# Changing a minibinder against an Actinomycetota transcriptional repressor

The target is a transcriptional repressor from Actinomycetota, possibly just one domain of it.

Target sequence: MPTSDQPSTLAVGPSTAAAVLPAMAARDLRLTRHRSAILAVLDGADRPLTTDEIVERSGVPTSTAYRNLAELVDAGVVARVAAAGGDRHELAEPYSASRHHHHLVCVDCGVVTDFEPSRELERLIDREVAALLADHGFEPTEHLFDVRGRCRDCQTR

Starting binder: MYEELGLTEEELKDLKDNDYDKQYKVMVKLYERLKKLSPEERREAIEKAKKVFPKEFIKYLEKQ

Folding the sequences together gives this model.
């Protein structure tokens, strides 16, 4: 028998909280227990999560999770990753402990995982992106580099 | 008694309001102050904080 399996209130860690609270305040968002639990789940995750996975891990009601995720995305605290079977969510790059956010996206099942390209590739991408202002009059603010393919499980079905 | 933690009177009031957002903001401020202390000083401050902070916040202050 487990000694205790009643969930305590999940709460975002203070290091992450210190980073996100100014961004939330700029959008008049308070840190509620539900938002803290969502952020704690994302902070502890090793990949972007579906809303259902966030609900399951946080215990936040489904409709509340959808509303809070939308607000956190609008505030720039959470990033949304489009994938088969619905969007996934992760902490936005400034608030994530992991490095820059590139993804492997399975076209069959929709699983999304992080990957880290070489430093050399990142420098080349940054150089090309920086040239867009001169070449196209386009001021870049971010770039995404995702690779679409089939995950191991989908390859073997 | 709370001058040992570097908390202002307003921050002490915020801890008493039973308002999650306010309590969390005070906890974050204390956490940032504790990072500037030696490990021995931090440990002592955390023991004092246990007297005034909700138990749910103490474990996060101890993560260093």
């Amino acid at each position: 028998m487990p000694t205790s399996d009643q969930p305590s209130t999940l709460a975002v860690g203070p290091s992450t909280a210190a980073a996100v609270l100014p961004a939330m305040a700029a959008r008049d968002l308070r840190l509620t227990r539900h938002r803290s639990a969502i952020l704690a789940v994302l902070d502890g995750a090793d990949r972007p999560l579906t809303t259902d996975e966030i609900v399951e891990r946080s215990g936040v009601p489904t409709s509340t999770a959808y509303r809070n995720l939308a607000e956190l995305v609008d505030a720039g605290v959470v990033a949304r990753v489009a994938a088969a079977g619905g969007d996934r969510h992760e902490l936005a790059e400034p608030y994530s402990a992991s490095r820059h956010h590139h993804h492997l996206v399975c076209v069959d099942c929709g699983v999304v995982t992080d990957f880290e390209p070489s430093r050399e590739l990142e420098r080349l991408i940054d150089r090309e992106v920086a040239a867009l202002l001169a070449d196209h009059g386009f001021e870049p603010t971010e770039h995404l580099f995702d690779v679409r393919g089939r995950c191991r499980d989908c390859q073997t079905r | 008694m709370y001058e040992e933690l570097g908390l202002t009177e307003e921050e002490l009031k915020d801890l008493k309001d039973n308002d999650y957002d306010k309590q969390y903001k005070v906890m974050v401020k204390l956490y940032e102050r504790l990072k500037k202390l030696s490990p021995e000083e931090r440990r002592e401050a955390i023991e004092k904080a246990k007297k005034v902070f909700p138990k749910e916040f103490i474990k996060y202050l101890e993560k260093q």

The structures here are computed rather than measured, so read every effect on binding as a prediction.

## Mutant 1: E56->L

E56, in the binder's helix 4, forms a salt bridge with target R33. With E56->L present, the binder's hold is predicted to loosen. No reliable pose emerges. Leucine cannot pair with arginine's charge, which probably matters in this arrangement.

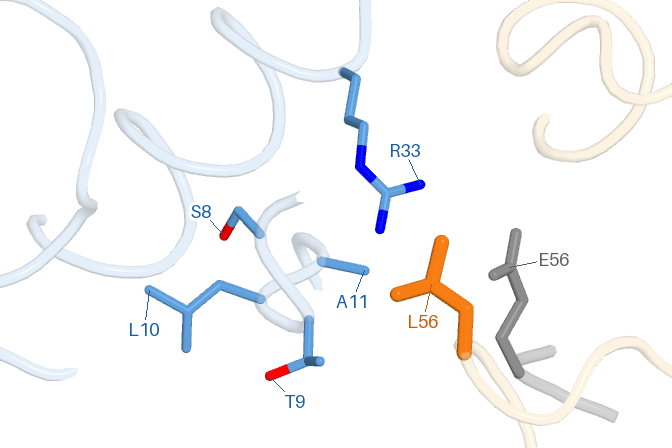
E56->L near target R33 and S8 to A11, with the old side chain gray, the new one orange and target residues blue. In every panel, a dashed line is a polar contact in that particular model; the text goes by what most predictions agree on, which may be fewer bonds.

## Mutant 2: Y20->F

Binder Y20, in helix 2, lies against target L31, T32, R33 and S36 and hydrogen-bonds to S36. The substitution reduces predicted affinity. The docking becomes uncertain, plausibly because the ring stays but nothing replaces its hydroxyl.

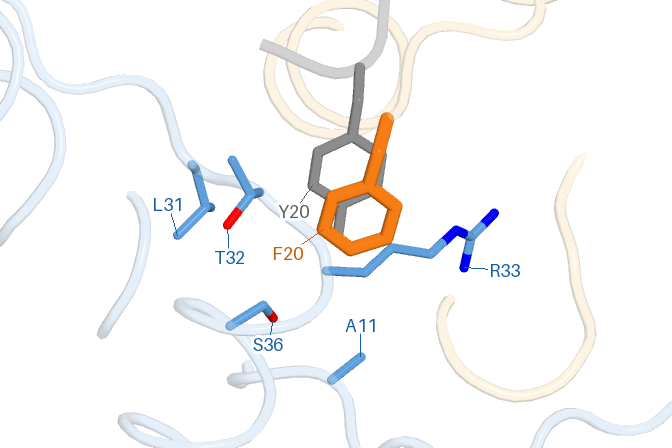
Y20->F beside target L31, T32, R33 and S36.

## Mutant 3: Y24->F

Y24, also in the binder's helix 2, rests on target V12, A17 and L31 and hydrogen-bonds to the V12 backbone. Compared with the incumbent, still the starting design, this mutant's modelled binding is worse. Its placement is unclear, suggesting that the hydroxyl helps pin the target's loop.

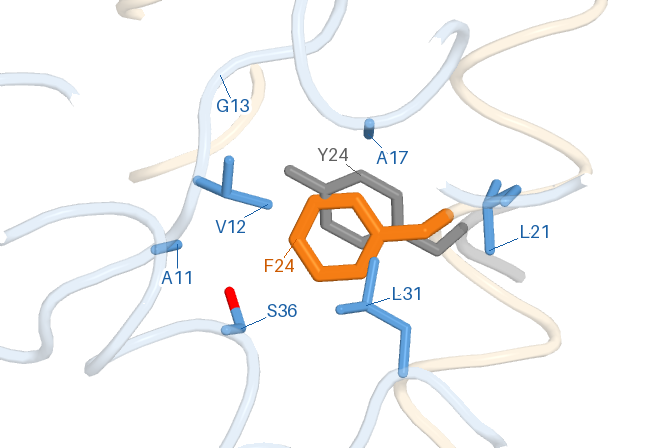
Y24->F among target V12, A17 and L31.

## Mutant 4: V28->A, E32->K, Y60->W

Binder V28 contacts target A18, which binder E32 only grazes. Y60, in the binder's helix 4, covers target A11 and P14 and hydrogen-bonds to the A11 backbone. These changes are expected to weaken binding greatly. No dependable complex results. Tryptophan may be too bulky against that loop, but the blame cannot be divided.

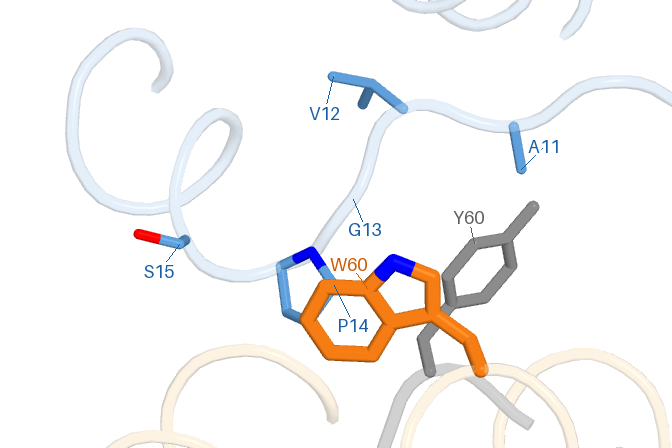
Y60->W, laid onto the earlier pose, near target A11 and P14.

## Mutant 5: Y20->F, M27->V, Y31->K

Binder Y20 holds the target's L31 to S36 patch, while binder M27 and Y31, further along helix 2, lean on target P14. Carrying these changes, the binder forms a far weaker predicted interaction than the incumbent. The pose is unresolved. Beyond the known cost of Y20->F, a short valine and a charged lysine probably cover proline poorly.

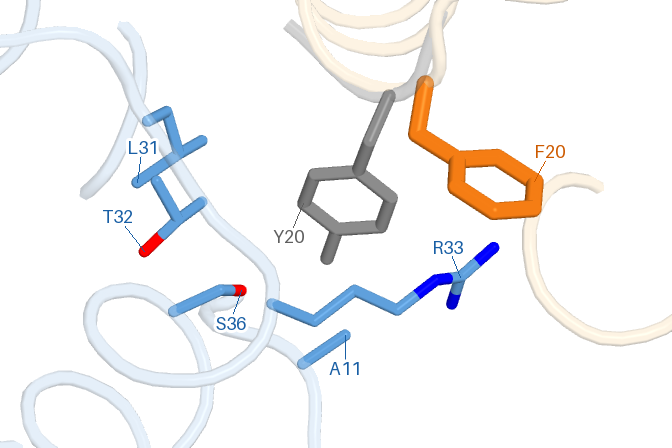
Y20->F, laid onto the earlier pose, near target R33 and S36.

## Mutant 6: Y20->F, D21->E, K25->Q

Besides Y20 and its bond to target S36, this alters two helix 2 residues. Binder D21 salt-bridges target R30 and hydrogen-bonds to the target's L31 backbone, and binder K25 touches target L21. The complex is predicted to form less readily. There is no trustworthy pose, and Y20->F alone could account for the decline.

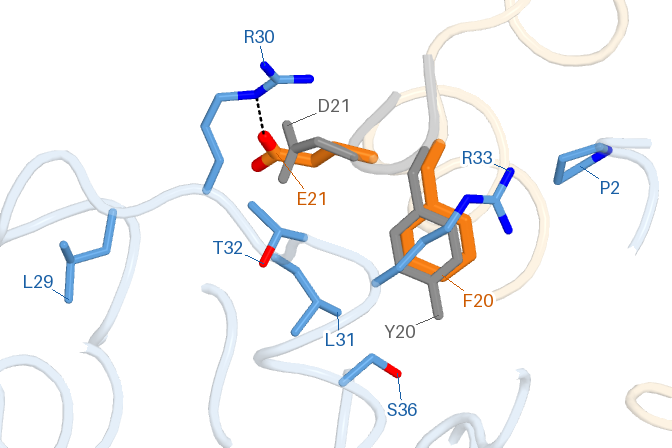
Y20->F and D21->E near target R30, L31 and S36.

## Mutant 7: D21->E

Now binder D21, the partner of target R30 and L31, changes alone. Provided D21->E is present, the modelled hold tightens, and this becomes the incumbent.

E21 gives up target R30 but keeps the backbone bond to target L31 and now lies against that residue. Binder Y24 gains a hydrogen bond to the target's G13 backbone. Binder V28 moves from target A18 to P14, which binder M27 releases. The extra methylene may let helix 2 settle differently.

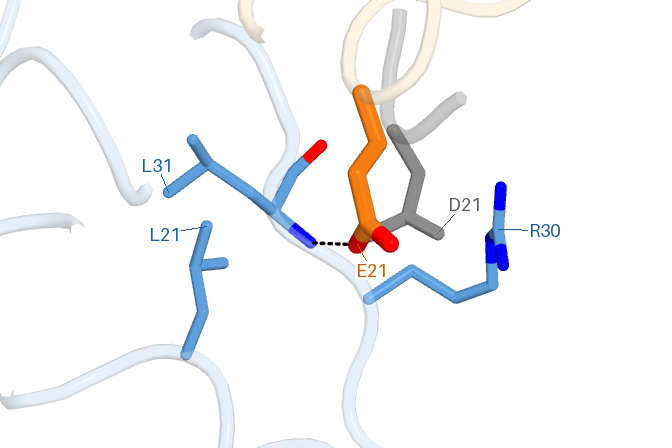
D21->E beside target L21, R30 and L31.

## Mutant 8: Y20->M, Y24->R, Y60->H

Binder Y20 bonds to target S36, Y24 bonds to the target's V12 and G13 backbone, and Y60 covers target A11, G13 and P14. Replacing all three sharply reduces predicted affinity. No convincing pose remains. Three broad contacts change at once, and arginine likely suits the greasy surroundings of position 24 poorly.

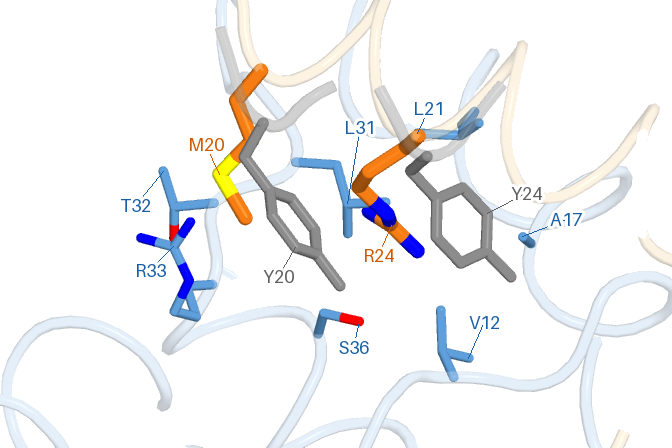
Y20->M and Y24->R, laid onto the earlier pose, near target V12, L31 and S36.

## Mutant 9: Y20->E, E21->M, K59->R

Binder Y20 and E21 both touch target L31 and make hydrogen bonds, while K59, in the binder's helix 4, contacts target T9. Against the incumbent, computed binding is far worse. The binder finds no clear seat. Trading a ring for a charge and removing the neighbouring hydrogen bond are both plausible causes.

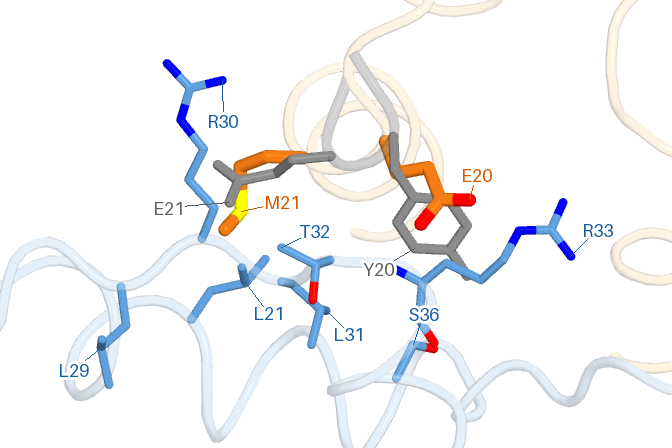
Y20->E and E21->M near target R30, L31 and R33.

## Mutant 10: N18->P, E21->A, Q23->A

Binder N18 is a loop residue with no lasting target contact, E21 bonds to the target's L31 backbone, and Q23, in helix 2, brushes target R33. The changes are expected to weaken binding. The binder docks differently, with P18 and A21 making no consistent contact and A23 skimming target M24 and S36. Losing the backbone bond may contribute.

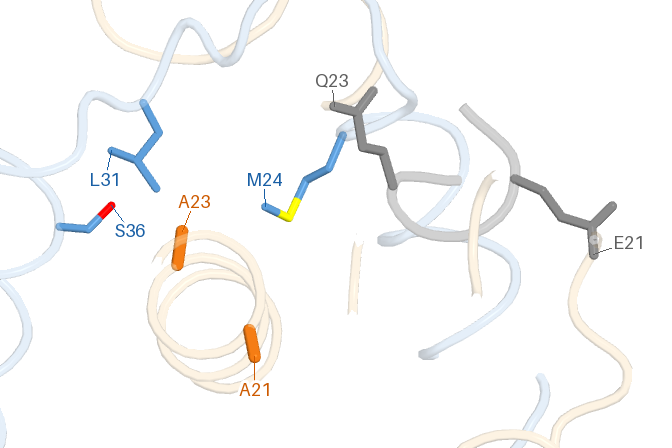
E21->A and Q23->A near target M24, L31 and S36, with the old binder laid onto the new pose.

## Mutant 11: K25->P, K59->H, Y60->N

Binder K25 now only grazes target L21, K59 meets target T9, and Y60 spans target A11, G13 and P14. This mutant's predicted interaction is much weaker than the incumbent's. Its docking is indeterminate. Proline could distort helix 2, and asparagine offers little of tyrosine's surface.

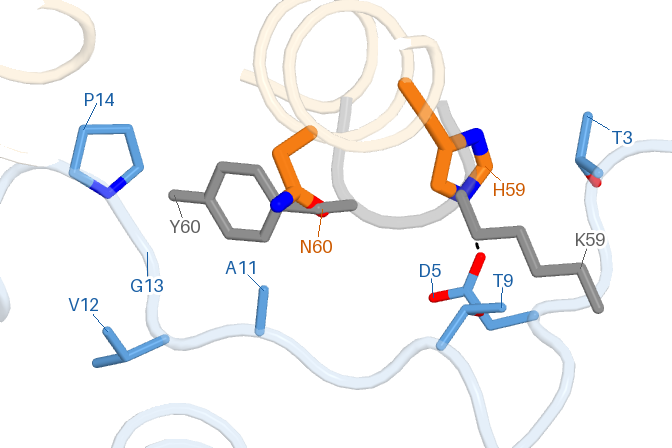
Y60->N and K59->H near target T9, A11 and P14.

## Mutant 12: Y20->F, Q23->F, K63->E

Binder Y20 bonds to target S36. Binder Q23 lightly touches target R33, as the tail residue K63 does target T9 and L10. With these changes, the modelled complex forms far less readily. No pose is credible. Y20->F is a likely contributor, and the slight contacts of the other two explain little.

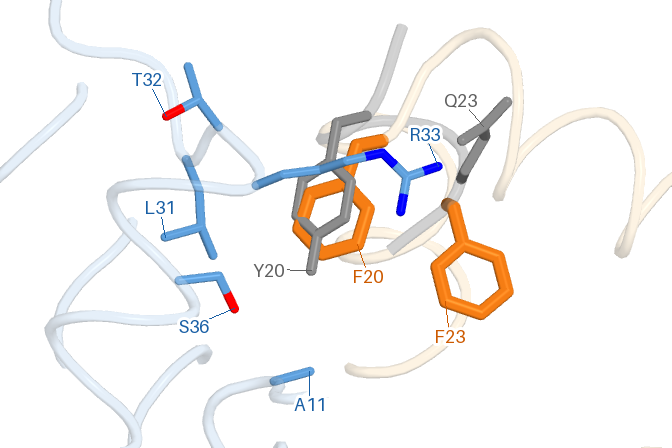
Y20->F and Q23->F near target T32, R33 and S36.

## Mutant 13: Q23->E

Binder Q23, at the fringe of target R33, becomes an acid. With Q23->E present, the hold is predicted to loosen. You might expect a salt bridge, but E23 makes no lasting contact. The contacts do not explain the loss.

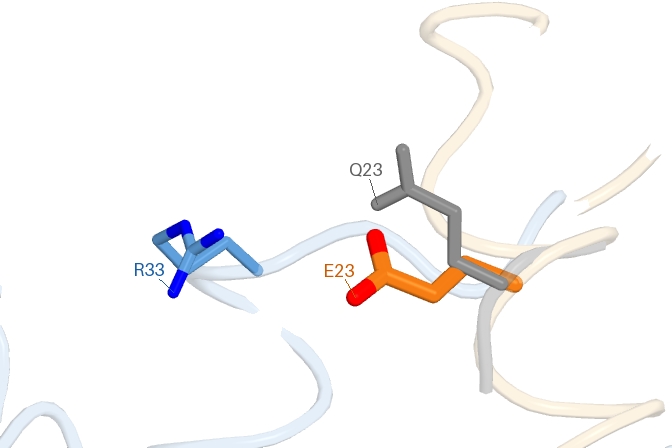
Q23->E near target R33.

## Mutant 14: Y31->L

Binder Y31 sits against target P14. The substitution greatly reduces predicted affinity. The pose is no longer well defined. Aromatic faces stack well on proline, and leucine, like lysine in mutant 5, presumably cannot reproduce that.

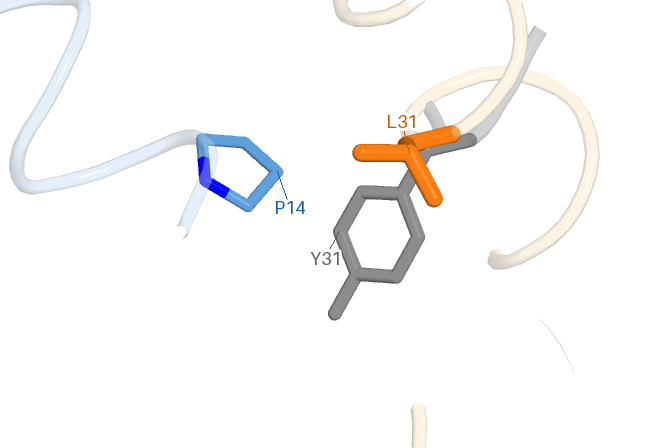
Y31->L, laid onto the earlier pose, beside target P14.

## Mutant 15: D19->H, E21->Q, E32->D

D19, in the binder loop before helix 2, salt-bridges target R30. Binder E21 bonds to the target's L31 backbone, and binder E32 has no regular partner. Modelled binding is far worse than the incumbent's. No reliable complex appears, perhaps because both acids near target R30 are gone.

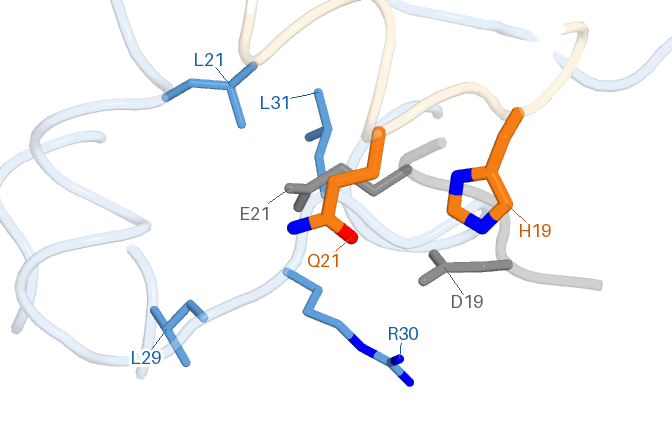
E21->Q and D19->H near target R30 and L31.

## Mutant 16: F57->Y

F57, in the binder's helix 4, has no persistent target contact. F57->Y is expected to weaken binding. The pose shifts, yet Y57 finds no partner either, so the cause is unclear.

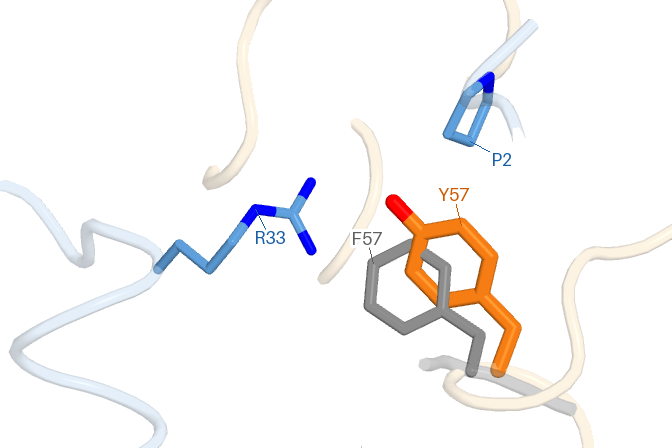
F57->Y with target P2 and R33.

## Mutant 17: Y20->I, Q23->E, F57->Y

Binder Y20 occupies the target's L31 to S36 patch, Q23 skims target R33, and F57 is unengaged. Carrying all three changes, the binder forms a far stronger predicted interaction and becomes the incumbent.

The pose shifts. Binder I20 contacts target L10, T32 and R33. Binder E23 hydrogen-bonds to target S8 and touches L10, and binder Y57 grazes both. Binder Y24 loses its bond to target G13 but gains packing against L10 and bonds to S36 and the A11 backbone. Binder V28 leaves target P14, and the salt bridge from binder E56 to target R33 disappears.

Q23->E and F57->Y each lowered predicted binding alone, so context matters. Perhaps the smaller isoleucine makes room for the target's N-terminal loop while Y24 takes over at target S36, but Y20->I is not tested alone.

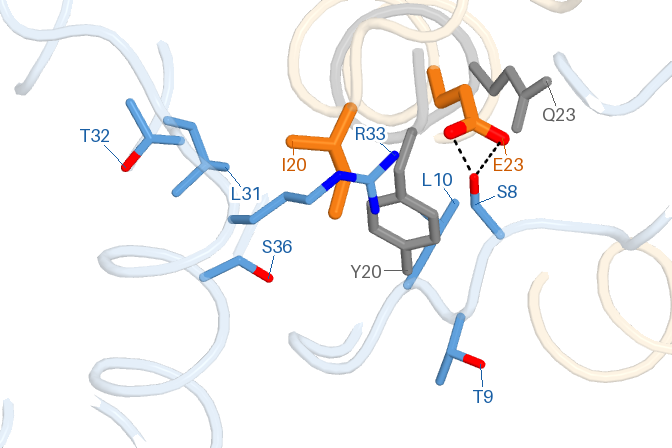
Y20->I and Q23->E near target S8, L10, T32 and R33, with the old binder laid onto the new pose.

## Mutant 18: E11->D, E21->D, V28->A

E11, in the binder's helix 1, makes no steady contact. In the shifted pose, binder E21 salt-bridges target R30 and both touches and bonds to target L31, while binder V28 meets target A17 and A18. With these changes, the complex is predicted to form more readily, and all three carry forward.

Binder D11 stays unengaged, D21 keeps the salt bridge and backbone bond, and A28 retains target A18. Binder Y24, Y31 and E32 gain contacts with target L21, S15 and A18 respectively. Shorter side chains may let helix 2 sit closer, though no single change can be credited.

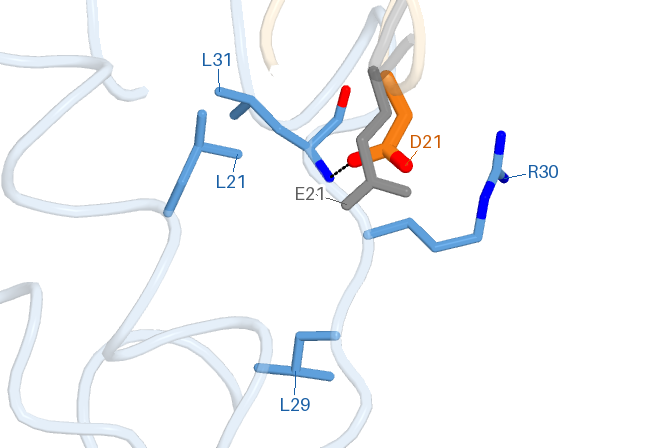
E21->D beside target R30 and L31.

## Mutant 19: D21->E

Binder D21 again pairs with target R30 and bonds to the target's L31 backbone. This time, with D21->E present, the predicted hold loosens greatly. No dependable pose survives. The same change helped in mutant 7, so the preferred length seems to depend on the pose, and this one may leave no room for glutamate.

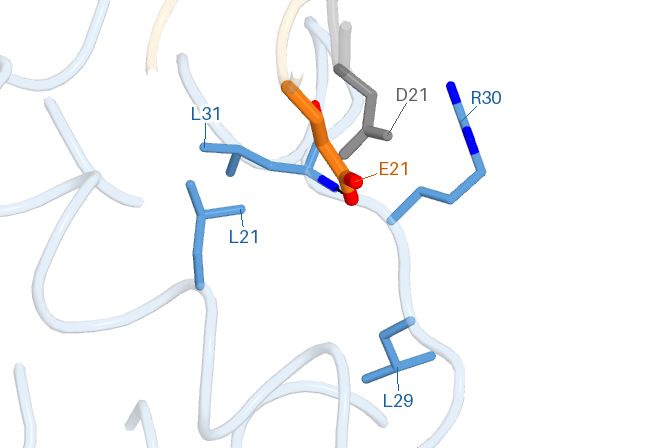
D21->E near target L21, R30 and L31.

## What this target wants from a binder

The best design is mutant 18, with a confidently modelled interface and far better predicted binding than the start. It carries E11->D, Y20->I, Q23->E, V28->A and F57->Y, with position 21 back at aspartate.

Final binder: MYEELGLTEEDLKDLKDNDIDKEYKVMAKLYERLKKLSPEERREAIEKAKKVFPKEYIKYLEKQ

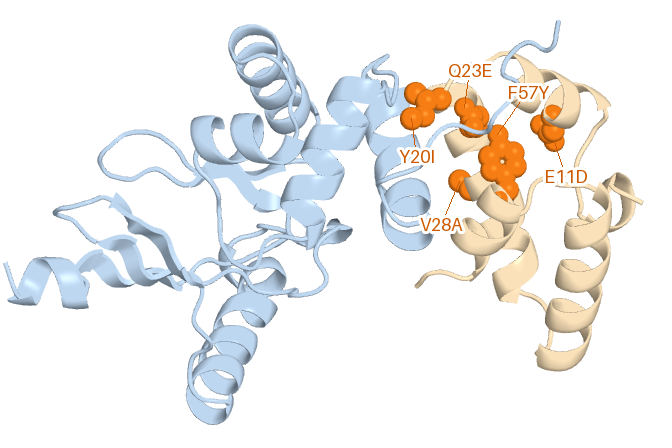
The final complex, with the target pale blue, the binder pale orange and side chains that differ from the start as orange spheres.

The predictions favor three tyrosines on the binder. Y24 sits among target L10, V12, A17, L21 and L31, hydrogen-bonding to S36 and the loop backbone. Y31 covers target P14 and S15, and Y60 lies along target L10, G13 and P14, bonding to the V12 backbone.

They also favor acids at binder positions 19 and 21 facing target R30, with aspartate at 21 in the final pose. Binder I20, E23 and Y57 work as a set, engaging the target's P7 to L10 stretch, and a small A28 fits against target A18.

The models argue against removing the Y24 hydroxyl, putting leucine at binder position 31, or making Y20->F. Neutralizing the binder's acids near target R30 and putting proline in helix 2 also look risky, though these appear only in combinations. Recheck any change once the pose moves, because its predicted effect can reverse.